# Fitting a minibinder to PAI 1

The surface this binder covers on PAI 1, the bacterial protease synthase and sporulation negative regulatory protein, is rich in aromatic side chains. They come from both helices and strands, with charged residues around the rim. The 79-residue minibinder meets it with three helices and the loop between helices 2 and 3. All structures and binding changes here are computed predictions, not experimental observations.

Target sequence: MVREATKGDSVKLAALSIKVWLDTYAREGIKAEYAEYVLSTFTATYFLEILDKINYRVFVSEEQEVIQGYVMVNLESHYQTSSDGFEVEKLYVDNTFKGKGLGRKLLNEVENQLGNKYWLYTWVENESNGFYEHLGLRRIGLLIFEFAGASIENNVYQSAHT

Starting binder: MDIYDLREELERMVEEAGLSDESRERMYKLASEMVKFALKMMDANPQNGGLSDEQLDRFLQKLIDAFDEQIEKAKREDQ

Folding the sequences together gives this model.
Amino acid sequence: MVREATKGDSVKLAALSIKVWLDTYAREGIKAEYAEYVLSTFTATYFLEILDKINYRVFVSEEQEVIQGYVMVNLESHYQTSSDGFEVEKLYVDNTFKGKGLGRKLLNEVENQLGNKYWLYTWVENESNGFYEHLGLRRIGLLIFEFAGASIENNVYQSAHT
Amino acid sequence: MDIYDLREELERMVEEAGLSDESRERMYKLASEMVKFALKMMDANPQNGGLSDEQLDRFLQKLIDAFDEQIEKAKREDQ
């Protein structure tokens, strides 16, 4: 079942985010840097604050009180103009439930409740580019983050409703 | 390479660069901020398994290369 998150979900959302992040990057175990990062970043307080903001909307996939994944949307974040739609900032699905189409179910609920035009980005060399293309999203441009002379290029994908 | 290896490499580059005390302090701070930047960028990529080990290596190498340019700039400013 997909539903909108409530403040009562904040502890589970924090724990799920930590699990997804560590499953993704801590492939040879958890070193101090990763532990410090996830414990300071993905907190119940962080999610309580997000859920208080009217421009943020969060939906969860839940069965038998187990949150399997979530999608976080920022309605005020636009790629170039508001006509480009709103941003899907996070789409985190627990590896335990992989292969069940939960990412698509979560994005479908975003479309049903919020609107059918949204964008997201992922690093140009990330294999997730193929994943989004298979979901039917279209590449519409680039988003570049610059820091200390480094340029990190990201592909921008937009939901396809034509 | 992982993020721990990135911090160690950036700090080694600062130690070996022969910078003035002031420039060395600035470059250690920049190294710390670059590690934070890398971690933040990784947040956007966990969907569908994130980056492969090879992809993560290339991502971190871009940061190392940029930091090397900052080290060389600091050496010129010390002269």

Each mutant is built on and compared with the current lead, initially the starting binder. Edited positions always belong to the binder.

## Helices 2 and 3

The first mutant combines M34→F in helix 2 with K62→W in helix 3. M34 rests on target F147, while K62 only grazes target A150, S151 and I152. Owing to these edits, the complex is predicted to weaken, and both are dropped. F34 reaches target F147 and A148, but binder L30 and E33 lose their hold there, and W62 finds no stable partner. The phenylalanine may crowd its neighbours, though this pair cannot assign blame.

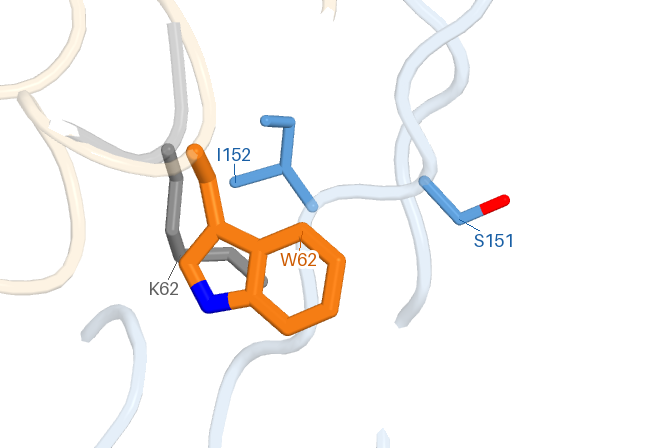
K62→W near target S151 and I152, with the old side chain gray, the new one orange and target residues blue. Here and below, any dashes link polar atoms that lie close in one sampled model; the text follows the consensus of the predictions, so the two can differ.

L56→R changes a helix 3 leucine that brushes target Y34. The edit has essentially no effect on predicted binding and is not kept. R56 merely skims target E28. Binder N45 loses its hydrogen bonds while binder M41 and Q47 gain packing, changes that may offset each other.

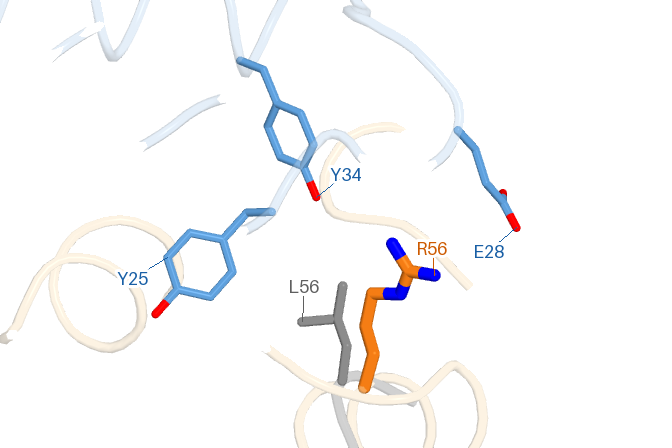
L56→R with target Y25, E28 and Y34.

## The charged rim

Y4→D and D53→P come together. Y4, in helix 1, lies against target K31, and D53, in helix 3, forms a salt bridge with target R27. Against the current lead, the pair likely wins on predicted binding, and both edits carry forward. D4 touches target K31 and the like-charged E33, P53 rests on R27 without the salt bridge, and binder Q55 picks up target W123. These contacts don't obviously explain the gain. Aspartate and proline both suit the beginnings of helices, so either might help the binder hold its shape.

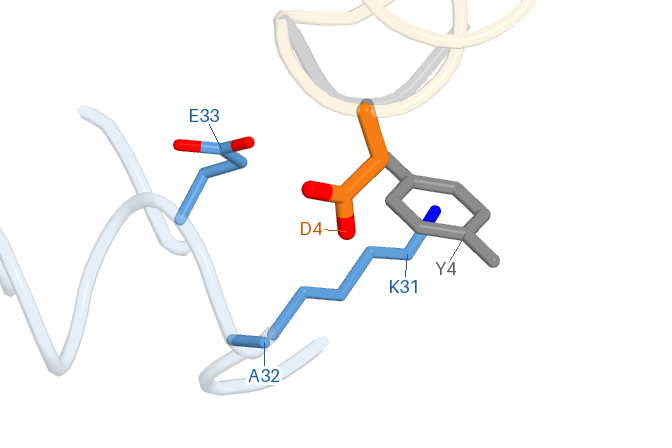
Y4→D beside target K31, A32 and E33.

Q55→E alters a helix 3 residue that touches target W123, N126 and E127 and hydrogen-bonds to the E125 backbone. This variant, assessed against the target, shows a gain in computed affinity and becomes the current lead. E55 keeps N126 and bonds to the E127 backbone, while binder L51 adds a backbone hydrogen bond to target Y25 and binder K62 settles on target I152. A carboxylate is a good acceptor for a backbone NH, which may outweigh repulsion from the E127 side chain.

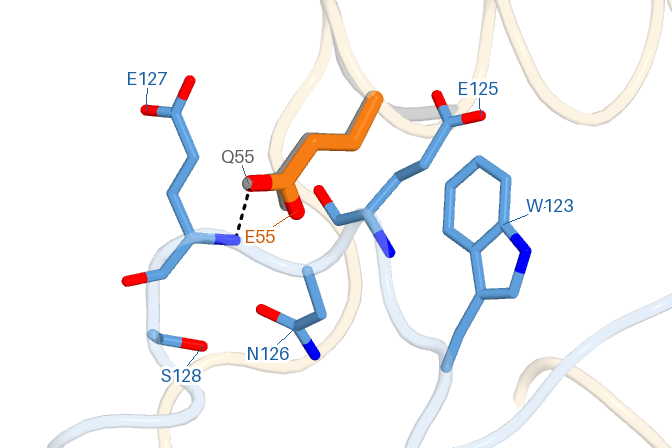
Q55→E among target W123, E125, N126, E127 and S128.

## Helix 2 and the loop that follows it

N48→P replaces a loop residue lying against target S128 and F131. With this edit, the modelled complex weakens, so N48 stays. P48 gives up both contacts and hardly reaches target L91, and the recently gained contacts of binder L51 and K62 disappear. Proline's restricted backbone probably reshapes the loop.

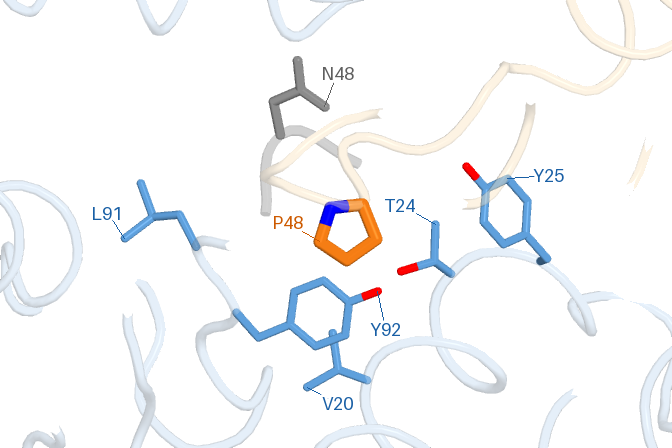
N48→P, with the old binder laid onto the new pose, near target V20, T24, Y25, L91 and Y92.

M34→F now appears alone, replacing the methionine on target F147. The edit is predicted to weaken binding and is discarded. F34 again touches F147 and A148, and binder L30 again loses A148. A rigid ring seems to fit this spot less well than flexible methionine, even though it reaches more of the target.

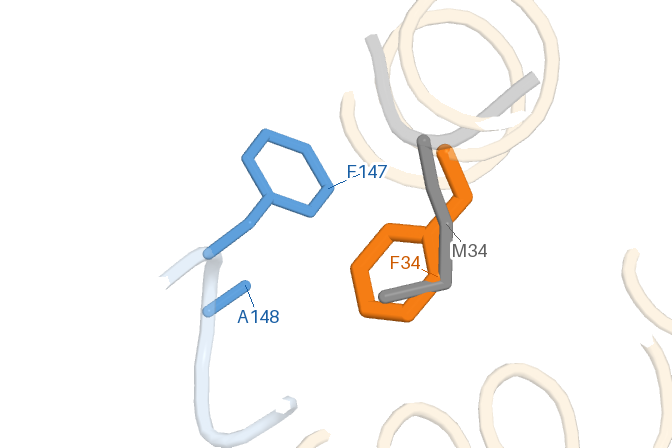
M34→F against target F147 and A148.

S52→Q lengthens a loop residue in marginal contact with target R27. Against the current lead, it likely ties on predicted binding, and serine remains. Q52 leans on target E127 and hydrogen-bonds to it. At the rim, such a bond may do little more than replace one to water.

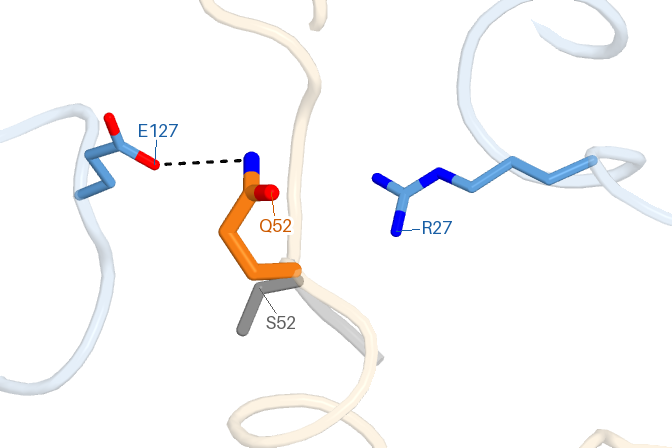
S52→Q with target R27 and E127.

P46→L sits at the end of helix 2, where proline contacts target T24 and Y92. Modelled against the target, the variant gains affinity and takes over as the current lead. L46 keeps both partners and extends to target V20, W21 and Y25. The likely reason is that leucine fills a hydrophobic pocket that proline only partly occupies.

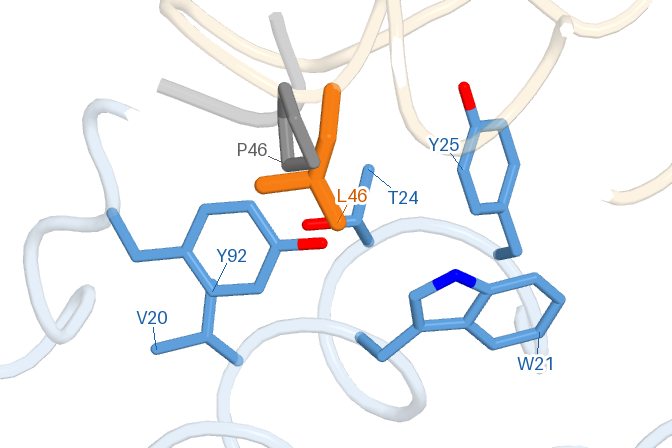
P46→L among target V20, W21, T24, Y25 and Y92.

N48→Q edits the loop asparagine, which now rests on target F131. With this edit, the complex is expected to hold as before, so the lead is unchanged. Q48 keeps F131, adds target Y132 and makes a backbone hydrogen bond to target S128. Taken with the proline result, this suggests that loop shape matters more here than side-chain length.

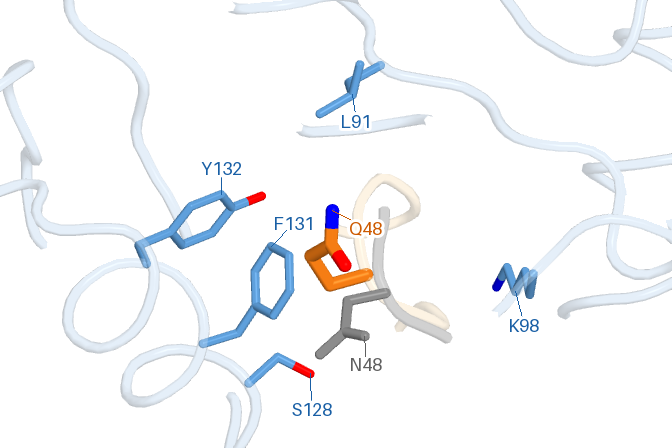
N48→Q near target L91, K98, S128, F131 and Y132.

E33→V and M42→L both lie in helix 2. Binder E33 touches target F147, while M42 nestles among target W21, Y25 and Y34, with a backbone hydrogen bond to Y25. The pair has no appreciable effect on computed binding and is set aside. Both new residues reproduce the old contacts, which probably explains the tolerance.

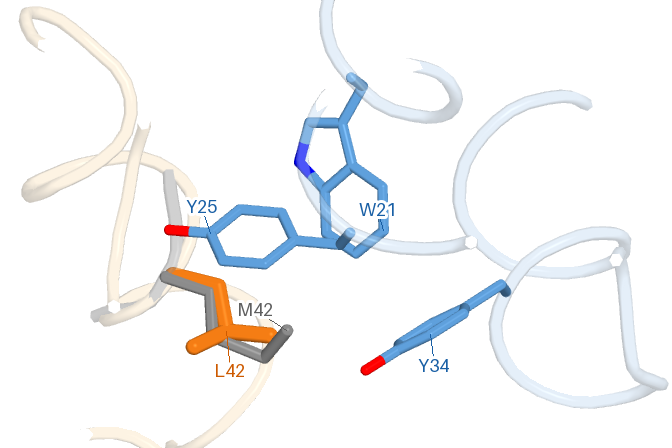
M42→L against target W21, Y25 and Y34.

D43→W is paired with L46→F in the same helix. D43 hydrogen-bonds to target W21 and Y37, and L46 occupies the pocket between target V20 and Y92. Against the current lead, the mutant likely loses on predicted binding and goes no further. F46 keeps leucine's partners. W43 trades aspartate's bonds for one to Y92 and lies against target T41, F42, Y46 and K90. Either the lost bonds or the added bulk could be responsible.

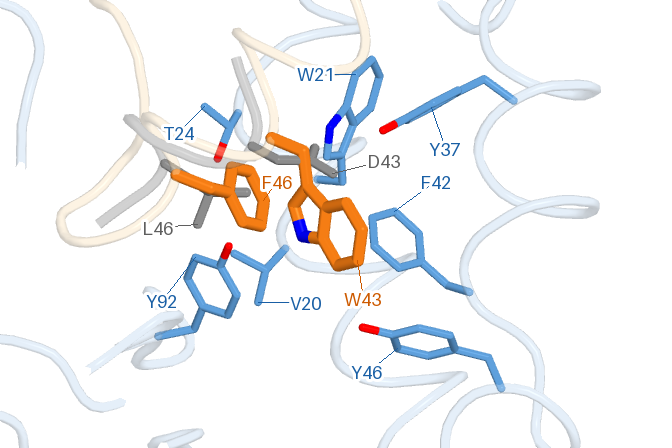
L46→F and D43→W with target V20, W21, T24, Y37, F42, Y46 and Y92.

## Between the rim and the centre

I3→S in helix 1 comes with P53→W in helix 3. I3 contacts target E33 and Y34, and P53 contacts target R27. Evaluated against the target, this variant shows a loss in predicted affinity and is dropped. S3 offers a backbone hydrogen bond to Y34 in place of packing. W53 spans target R27 and E28, while binder L51 leaves target W123. Reduced hydrophobic burial is a plausible cause, but neither edit is tested alone.

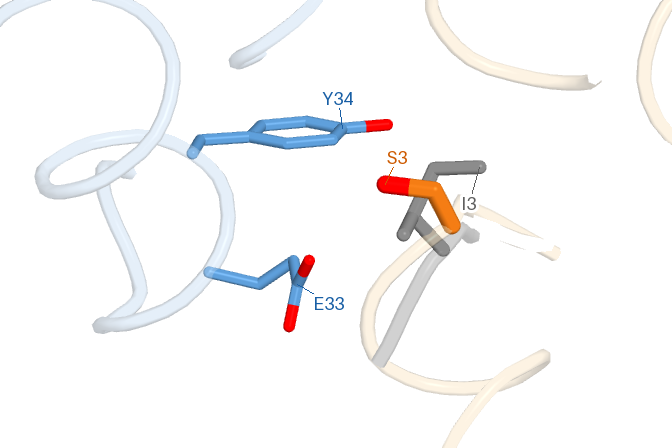
I3→S beside target E33 and Y34.

A44→S and Q47→F change helix 2 and the loop. A44 touches target Y121, while Q47 touches target L91 and Y132 and hydrogen-bonds to Y132 and, through its backbone, to S128. After these edits, the modelled complex is about as strong as before, and neither is retained. S44 adds a hydrogen bond to Y121, whereas F47 loses glutamine's bonds and adds packing against target F131. The exchanges may roughly cancel.

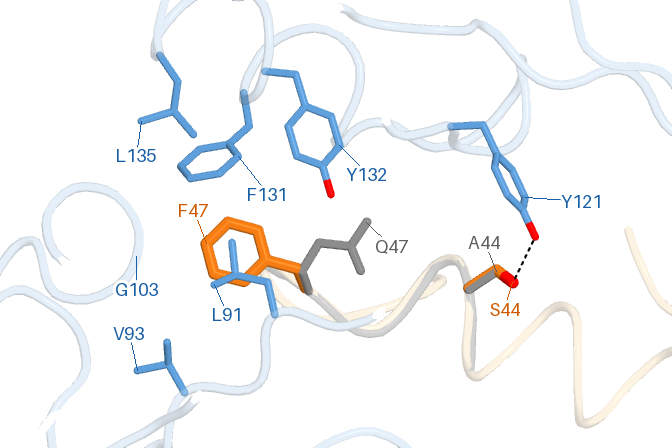
Q47→F and A44→S with target residues including L91, Y121, F131 and Y132.

D4→P is combined with R58→K in helix 3. D4 touches target K31 and E33 and bonds to the latter's backbone, and R58 forms a salt bridge with target E125. The edits leave predicted binding about the same, so the lead stands. P4 rests on target K31 and Y34, and K58 keeps the salt bridge while reaching target W123. Either positive side chain appears adequate opposite E125.

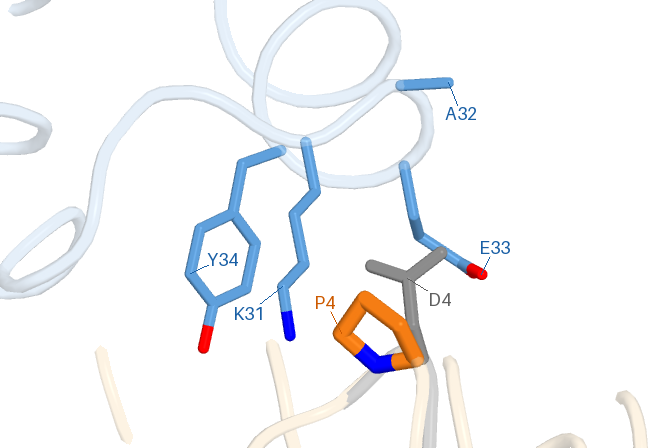
D4→P near target K31, A32, E33 and Y34.

## The loop and the target's strands

M34→I arrives with G50→V. M34 sits on target F147, and the loop residue G50 lightly contacts target T24, Y25 and N126. Against the current lead, the pair likely loses on predicted binding by a wide margin and is rejected. I34 shifts from F147 to A148, and binder L30 also loses F147. V50 makes only glancing contacts, and binder L51 loses its backbone bond to Y25. Branching near the backbone could be awkward at either site.

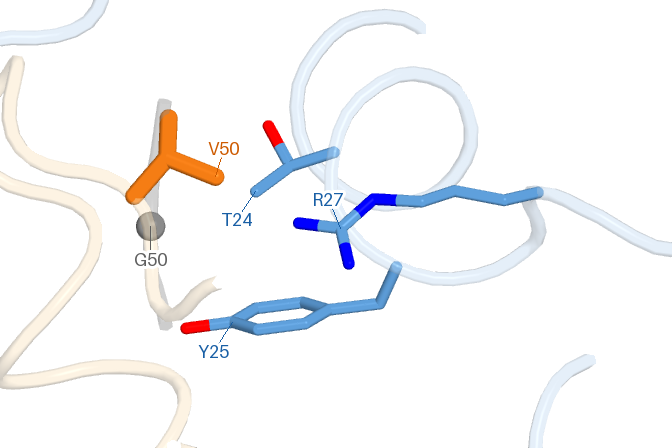
G50→V beside target T24, Y25 and R27.

D4→T accompanies N45→R. D4 contacts target K31 and E33, while N45, in helix 2, hydrogen-bonds to target T122, N126 and the W123 backbone. Computed against the target, the variant loses affinity, and the lead stays. T4 keeps only K31. R45 bonds instead to the backbones of target E89 and Y121, and binder A44 comes off Y121. Arginine may be too long for this site, though the threonine could contribute. Lost bonds alone may not explain it, since the L56→R mutant loses the same N45 bonds and ties.

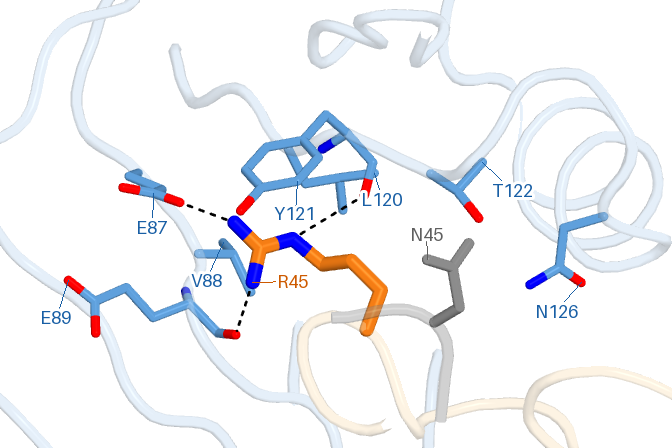
N45→R among target residues including E89, Y121, T122 and N126.

K62→H replaces the helix 3 lysine lying on target I152. The edit is predicted to have no real effect on binding and is not adopted. H62 makes no lasting contact with the target, suggesting that the lysine's packing contributes little.

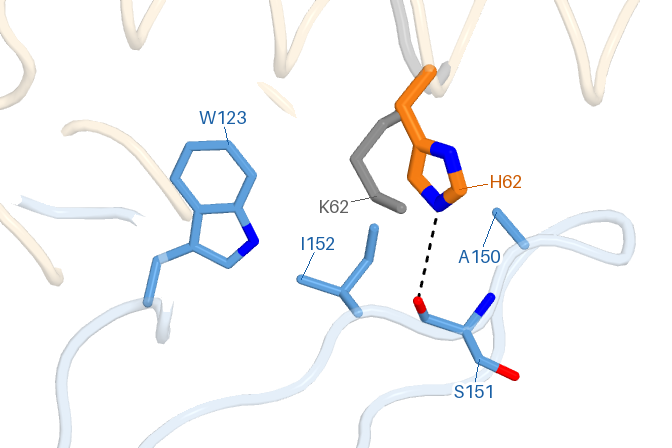
K62→H near target W123, A150, S151 and I152.

G50→I changes only the loop glycine that skirts target T24, Y25 and N126. Owing to this edit, the predicted complex weakens sharply, so glycine stays. I50 gains no firm packing, and binder L51 again loses its backbone bond to Y25. The loop probably needs glycine's small size or backbone freedom, which would also fit the large loss in the mutant carrying valine here.

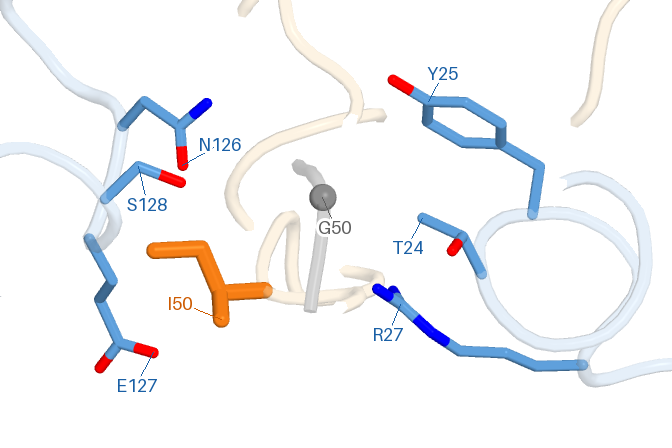
G50→I with target T24, Y25, R27, N126, E127 and S128.

## The whole interface

The best design carries Y4→D, P46→L, D53→P and Q55→E, and is predicted to bind far better than the starting binder, in a confidently modelled pose.

Final binder: MDIDDLREELERMVEEAGLSDESRERMYKLASEMVKFALKMMDANLQNGGLSPEELDRFLQKLIDAFDEQIEKAKREDQ

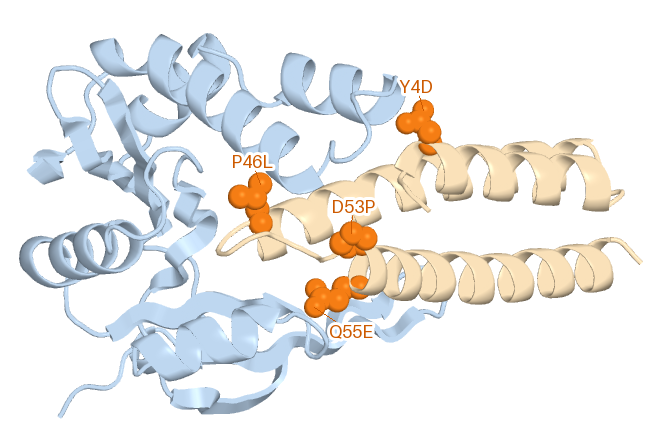
The final complex, with the target pale blue, the binder pale orange and side chains that differ from the start as orange spheres.

The predictions favor a binder that covers both of the target's aromatic patches with hydrophobic side chains. On the helical side, binder L39, methionine or leucine at 42, and leucine at 46 gather around target W21. On the strand side, binder L30, M34, F37, M41 and F59 cover target W123, F145, F147 and I152. Of this second group only position 34 is edited, and methionine fares best.

Between these patches, the predictions favor keeping binder D43 and N45 short and polar, with an amide at 48 and, above all, glycine at 50. At the rim, they favor glutamate at 55 to bond with the target backbone, along with the combination of D4 and P53. Binder I3 and a positive charge at 58 look worth preserving, although that evidence comes from paired edits.

The modelling argues against a bulky branched residue at binder position 50, proline at 48 and phenylalanine at 34, and less certainly against large replacements at 43 and 45. Binder positions 33, 52, 56 and 62 each accept a substitution with little predicted change, and an extra hydrogen bond alone does not guarantee a predicted gain.